# A nanobody against a helical face of an MmcQ/YjbR protein

An exposed helical surface poses a mixed chemical problem: a partner has to cover its hydrophobic side chains while accommodating the charges between them. The site studied here, on an MmcQ/YjbR family DNA-binding protein from a Flavobacteriales bacterium, set leucine, valine and phenylalanine among lysines and acidic residues.

Target sequence: MSDCNYKMLSSNEIGNVLYCKEYQEMIIGVGTFILKFKDEQPKIFLKALLGTKDEYDLKKNHLVEKVFLKTPVKNMMLALSWEELNLSIDLLQVAFLNLEVSEILAVKI

Starting nanobody sequence: QLQLVESGGGLVQAGGSMRLSCAASRNIAHNIVGWHRQAPGKQRELVAKIAARTTVYADSVKGRFTISRDNTKNTVYLQMNSLKVEDTAVYYCAAFDFLEDRYYWGQGTQVTVSS

Predicted complex (target, then binder):
């Protein structure tokens, strides 16, 4: 029986991030899908988002309809608009900030 | 490599205001960026952090200090109002880079608040 008490770390126009400290599990809701990550996977995903943004910035073609990212499922990719990509990056950055603050406050009392 | 350079510190009377700047050598829009401070004989402590549009402040500075950034200038600011003698410290700019998975620190700028 999994008894995770999920807490919301962030929310914006594209979705939200929930976190369970007991299993170090992060649930990322983006648009119509949910990504469930453990351990270092959320950071790896954020790195992929940031790397994708850098790639498209370097091409100097910001008029593309969609950018494409790999997912942990090999035959599935995310197709994000430029705005959705940036909102997803923001969502995760804020989630990590709030996670850091929560851990600091919990340790320091 | 990311270099952070603080400026704007100095001497100010209690009740006064001061703005610190932190210039980054490259784009920091996707970094968690913040300010820490270290008073003589004390440990370095968090002052403020910013990620995207979200800010966090230490309780001791809430309502008096404001962190902001200008991503077009790769610069982070700390506006310090209603300064107290207790705010006297070396202030350090810090950034966490998710792509490199590491922290970067500036060399610090002295802020001295006299009564």

All structures and outcomes were computed, and none was tested experimentally. Residues are numbered sequentially along each chain, without an antibody numbering scheme. Each step made substitutions in the incumbent, the best nanobody up to that point.

## CDR2 and its neighbouring loops

The first step combined Ala52His and Val56Ala in CDR2. Ala52 had rested against the target's Asp90, and Val56 against its Leu97 and Val101. The predicted effect was strongly negative, and no reliable binding geometry emerged. Histidine may have crowded a small space, or alanine may have left the hydrophobic pair uncovered.

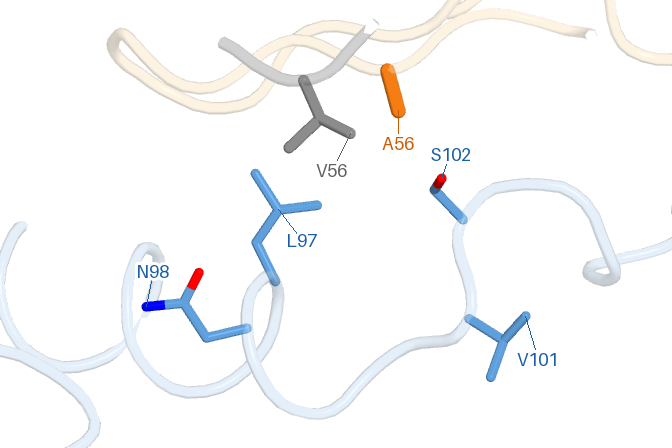
Val56Ala beside target Leu97, Asn98, Val101 and Ser102, with the old side chain gray, the new one orange and target residues blue. Here and below, any dashes link polar atoms that lie close in one sampled model; some don't hold up in repeat predictions, and the text doesn't count them.

Ala52Lys changed the same neighbour of target Asp90, while Phe98Glu replaced a CDR3 ring that lay on target Leu46 and Phe96. The variant scored far below the incumbent and could not be placed with confidence. Burying a carboxylate among nonpolar groups is costly, which offered one explanation, although the lysine's bulk may also have mattered.

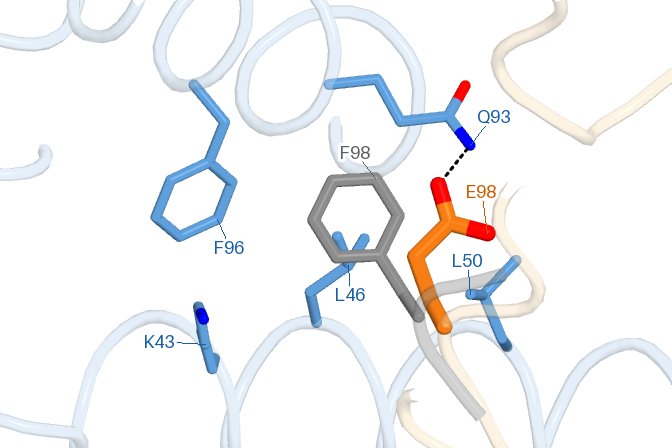
Phe98Glu with target Lys43, Leu46, Leu50, Gln93 and Phe96.

Next came His30Asn and Val56Ile. In CDR1, His30 had touched target Leu50, Lys53 and Ile89 and hydrogen-bonded through its backbone to Gln93; Val56 had covered target Leu97 and Val101. Predicted binding was reduced, and the arrangement was uncertain. Asparagine offers less packing surface than histidine, and isoleucine's extra carbon may have fitted poorly.

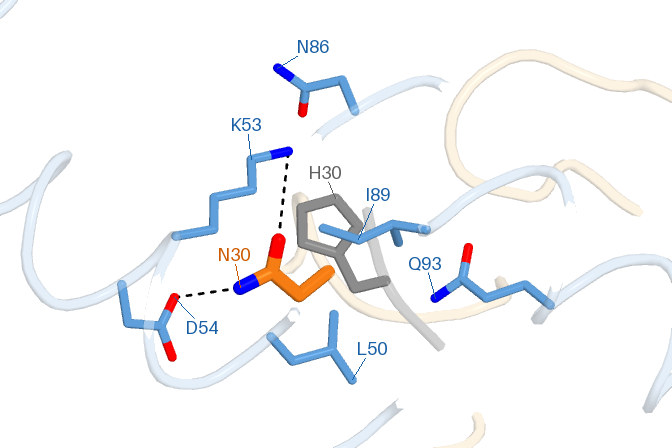
His30Asn among target Leu50, Lys53, Ile89 and Gln93.

Ala29Arg altered a residue that only grazed target Gln93, and Leu99Phe one that leaned on target Lys47 and Leu50. Together they were predicted to destabilize the complex. Both added bulk, but without a dependable structure the loss could not be traced to either.

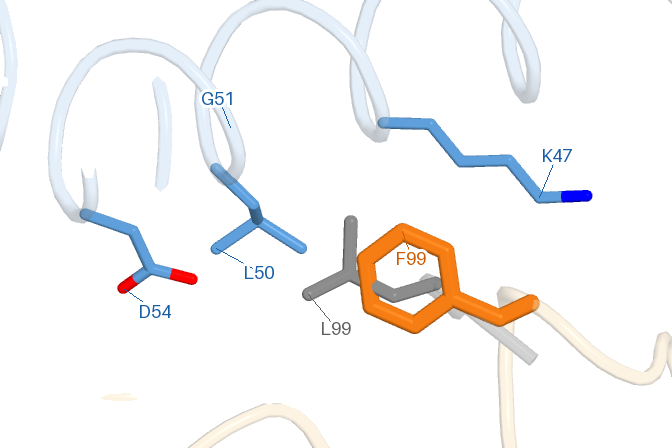
Leu99Phe near target Lys47, Leu50, Gly51 and Asp54.

His30Gln was paired with Lys49His. The first replaced the ring lying on target Leu50, Lys53 and Ile89; the second replaced a CDR2 lysine that touched target Leu97 and formed a salt bridge with target Glu100. Predicted binding was essentially unchanged, and the incumbent stayed. In a shifted pose, Gln30 hydrogen-bonded to the backbone of target Leu50, and His49 kept only the Leu97 contact. New hydrogen bonds from the CDR2 backbone to target Asp90 and Gln93 may have offset the lost salt bridge.

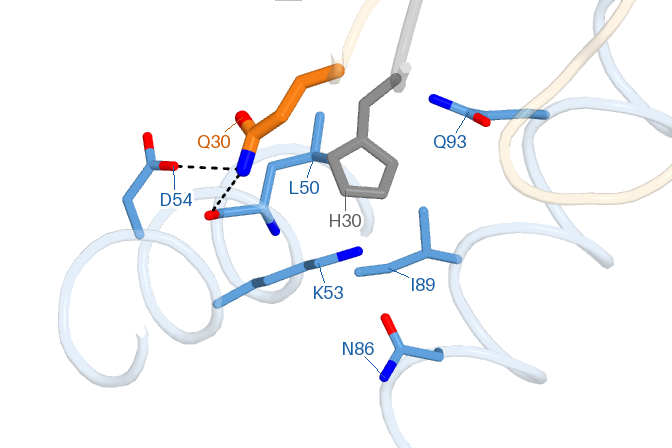
His30Gln with target Leu50, Lys53, Ile89 and Gln93.

## The margins of CDR3 and CDR1

Glu100Asp shortened the nanobody's own Glu100, a CDR3 residue with no persistent target contact. The substitution was predicted to be advantageous, and the variant became the incumbent. Asp100 had no lasting partner on the target either, so the contacts did not explain the gain. An effect on loop conformation was one possibility.

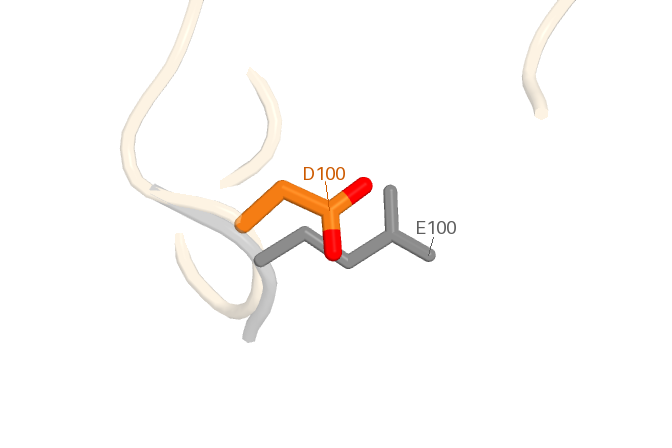
Glu100Asp in the nanobody, with no target residue near enough to be drawn.

Asn31Met, made alone, replaced a CDR1 residue that just brushed target Gln93. It was predicted to be severely damaging and left the nanobody without a well-defined position. So slight a contact hardly accounted for the loss, which suggested an indirect effect on the loop in this sequence background.

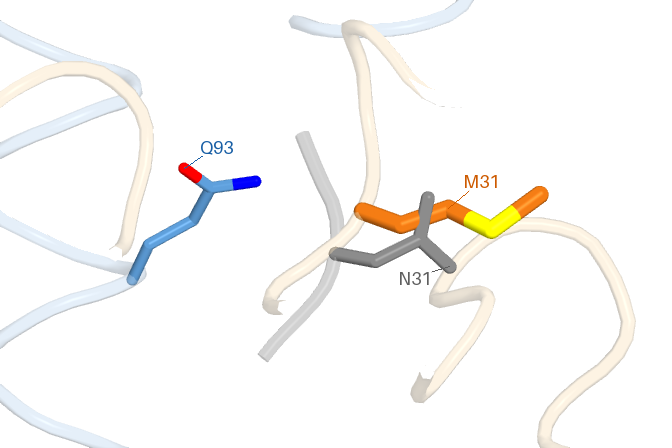
Asn31Met beside target Gln93.

The following step joined His30Tyr to Val56Leu. In this incumbent, His30 added a hydrogen bond with target Lys53 to its earlier contacts, and Val56 still lay on target Leu97 and Val101. Predicted binding was greatly reduced, with no trustworthy pose. Either larger side chain might have disturbed the fit, but their effects could not be separated.

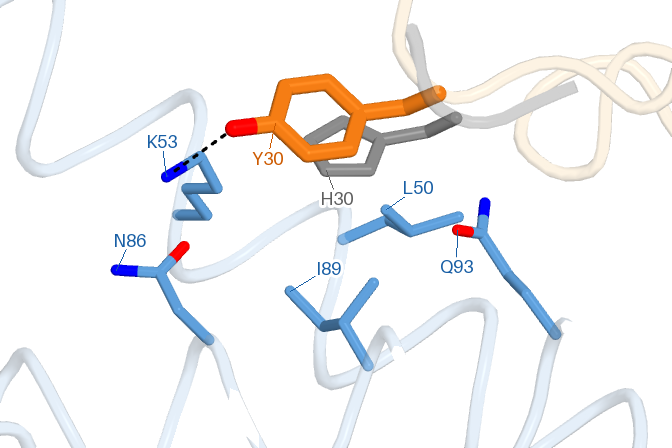
His30Tyr among target Leu50, Lys53, Asn86, Ile89 and Gln93.

## Polar contacts at target Lys43 and Glu100

Thr54Pro and Asp101Ser changed, respectively, a residue resting on target Val94 and the salt-bridge partner of target Lys43. The pair scored far below the incumbent and gave no convincing complex. Proline may have distorted the CDR2 backbone, while serine could not supply the charge that had complemented the lysine.

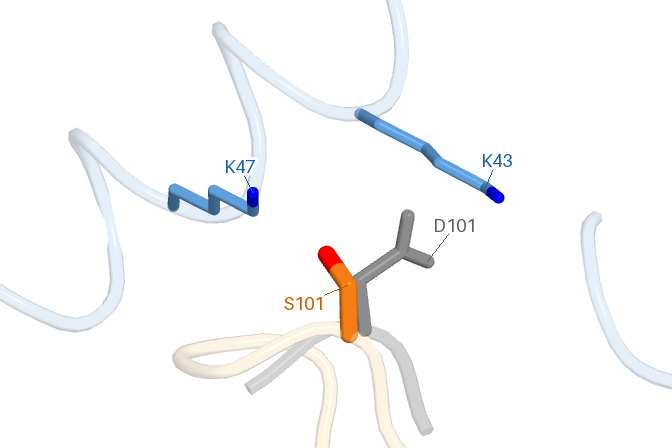
Asp101Ser, laid onto the earlier design's pose, with target Lys43 and Lys47.

Lys49Tyr and Asp101Tyr put aromatic rings in place of the charged partners of target Glu100 and Lys43. The predicted effect was negative. The nanobody shifted, with Tyr49 lying on target Leu97 and Tyr101 touching target Lys43 and hydrogen-bonding to its backbone. These contacts apparently did not repay the loss of the salt bridges and of nearby packing, including that of nanobody Ile32 on target Phe96.

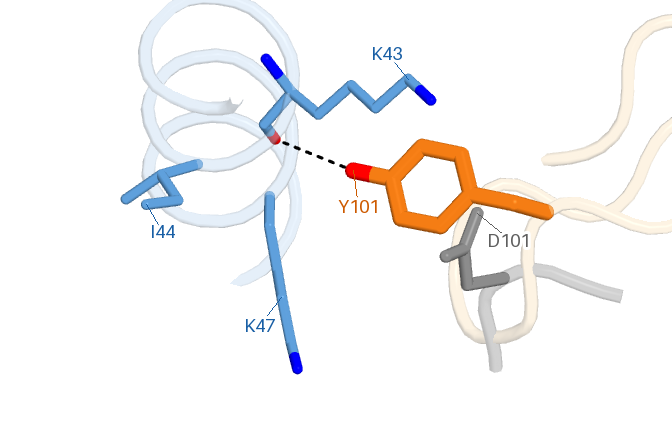
Asp101Tyr beside target Lys43, Ile44 and Lys47.

Asp101Asn came with Tyr103Leu. Asp101 had paired with target Lys43, and Tyr103 had both leaned on target Glu100 and hydrogen-bonded to it. The substitutions were predicted to destabilize the complex greatly, and its geometry was unresolved. Asparagine lacks the charge and leucine the hydroxyl, so CDR3 plausibly lost polar support at both positions.

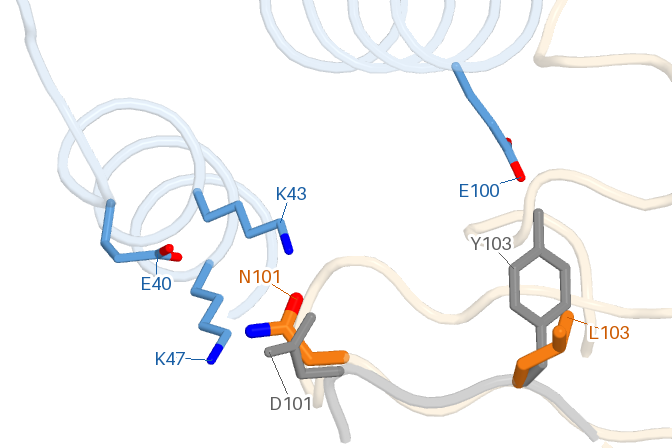
Asp101Asn and Tyr103Leu, laid onto the earlier design's pose, with target Glu40, Lys43, Lys47 and Glu100.

## The hydrophobic patches

Thr54Glu and Phe98Asp introduced acids where threonine had met target Val94 and phenylalanine had met target Leu46, Gln93 and Phe96. The predicted effect was strongly negative. No pose was secure, but charged groups probably suited these largely nonpolar surfaces poorly, in keeping with the earlier variant carrying Phe98Glu.

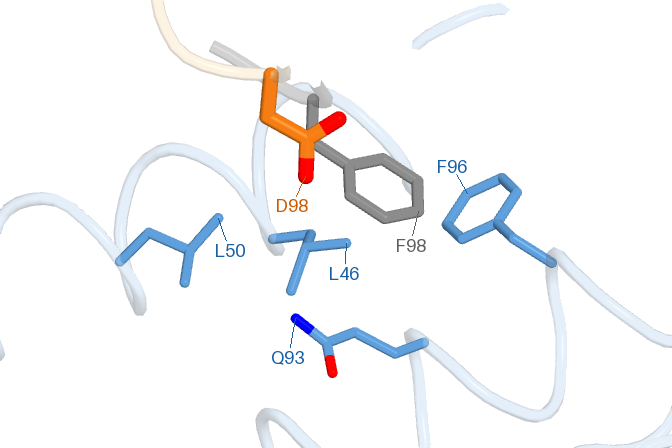
Phe98Asp, laid onto the earlier design's pose, with target Leu46, Leu50, Gln93 and Phe96.

Val56Leu was then combined with Leu99Asn. Valine had covered target Leu97 and Val101, and leucine target Lys47 and Leu50. This variant scored below the incumbent. Leu56 only skimmed the valine's partners, and Asn99 scarcely reached target Lys47. Looser packing was the likely cause; at position 56, a larger hydrophobic side chain had not brought closer contact.

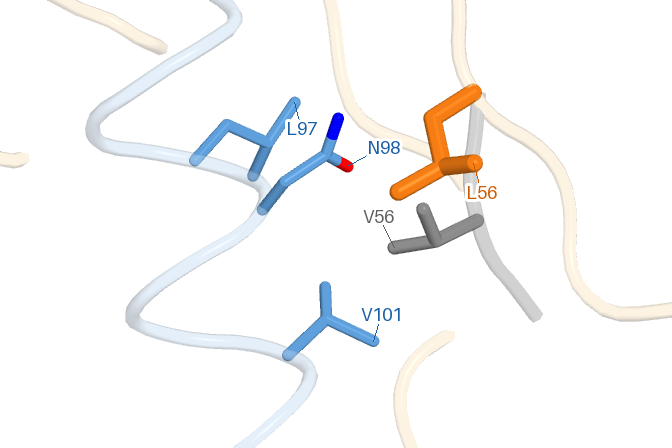
Val56Leu with target Leu97, Asn98 and Val101.

His30Asn and Phe98Asp together exchanged the rings facing target Leu50 and Lys53, and target Leu46 and Phe96, for short polar side chains. The combination was predicted to be highly damaging and yielded no reliable placement. Both substitutions had appeared in earlier losing pairs, and loss of ring packing was again a reasonable inference.

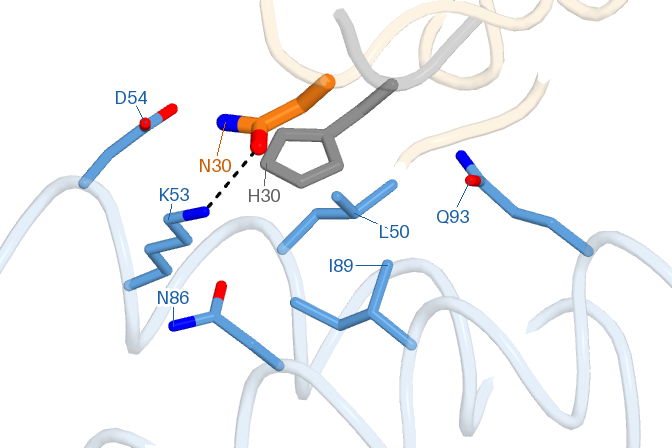
His30Asn near target Leu50, Lys53, Asp54 and Gln93.

## Around target Leu50 and Leu97

Lys49Ile replaced the lysine spanning target Leu97 and Glu100, and Leu99Ile the leucine on target Lys47 and Leu50. The pair was predicted to be tolerated, scoring about level with the incumbent, which was retained. The pose moved, leaving Ile49 on target Leu97 and Ile99 on target Lys47. As with Lys49His, new hydrogen bonds may have compensated for the missing salt bridge, here from His30 to target Asp54 and from the Ala52 backbone to target Asp90.

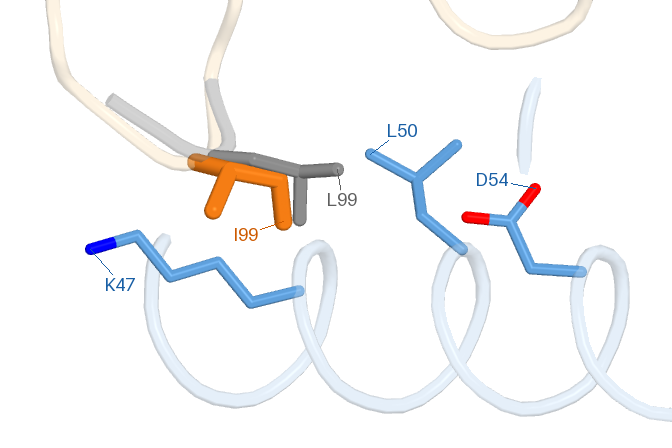
Leu99Ile beside target Lys47, Leu50 and Asp54.

Ile32Met was made with Leu99Lys. Ile32 in CDR1 had touched target Phe96 and Leu97, while Leu99 had touched target Lys47 and Leu50. Predicted binding was improved, and both substitutions were carried forward. Met32 lay along target Leu97 and Glu100, and nanobody Thr54 gained contact with the same leucine. Lys99 stayed against target Leu50 and formed a salt bridge with target Asp54. Lysine's hydrocarbon stem and charged tip seemed suited to that mixed surface, though the flexible methionine could equally have contributed.

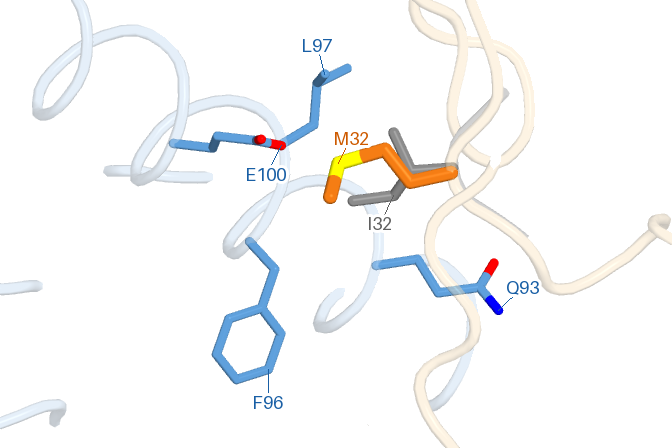
Ile32Met among target Gln93, Phe96, Leu97 and Glu100.

His30Tyr and Asn31Met were tried together on this new incumbent. His30 had contacted target Leu50, Lys53, Ile89 and Gln93, whereas Asn31 had no steady partner. The variant scored above the incumbent and replaced it. Tyr30 kept the packing on target Leu50 and the backbone hydrogen bond to target Gln93 but lost the other contacts, and Met31 made no lasting ones, so the contacts did not explain the gain. Each substitution had earlier featured in a large loss, suggesting that they depended on each other or on the changes at positions 32 and 99.

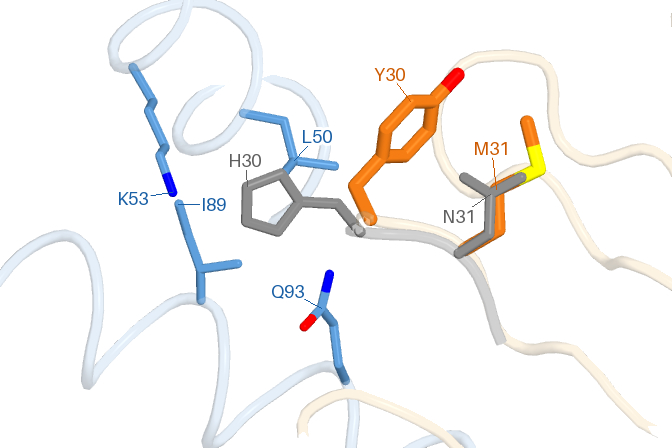
His30Tyr and Asn31Met with target Leu50, Lys53, Ile89 and Gln93.

## The whole interface

The best design carried His30Tyr, Asn31Met, Ile32Met, Leu99Lys and Glu100Asp. It scored far above the starting nanobody, and its interface was predicted with confidence.

Final sequence: QLQLVESGGGLVQAGGSMRLSCAASRNIAYMMVGWHRQAPGKQRELVAKIAARTTVYADSVKGRFTISRDNTKNTVYLQMNSLKVEDTAVYYCAAFDFKDDRYYWGQGTQVTVSS

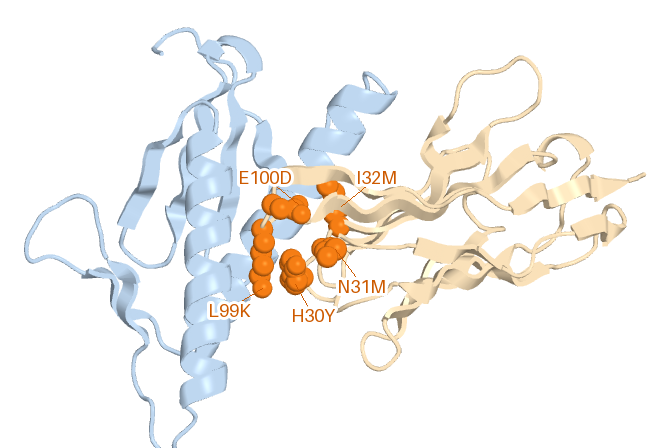
The whole final complex, with the target pale blue, the nanobody pale orange and side chains that differ from the start as orange spheres.

The predictions favored a binder that covered the target's hydrophobic residues closely. Nanobody Phe98 lay on target Leu46 and Phe96, while nanobody Met32, Lys49, Ala51, Thr54 and Val56 gathered around target Leu97. Position 30 accepted histidine, glutamine or, in a suitable background, tyrosine, each touching target Leu50 with its backbone bonded to target Gln93.

Among polar contacts, the favored design paired Lys99 with target Asp54, and Lys49 and Tyr103 with target Glu100, although the Lys49 salt bridge appeared replaceable. Every variant lacking nanobody Asp101 fared worse, yet that residue ended near the like-charged target Glu40, without its original salt bridge, so its role remained uncertain.

The predictions argued against acids at binder position 98, bulky residues at 52, proline or glutamate at 54, leucine at 103 and departures from valine at 56, though all these warnings came from paired substitutions. They favored keeping the aromatic ring at 98 and the compact CDR2 side chains, matching the charges beside the hydrophobic patches, and judging CDR1 substitutions together with their neighbours.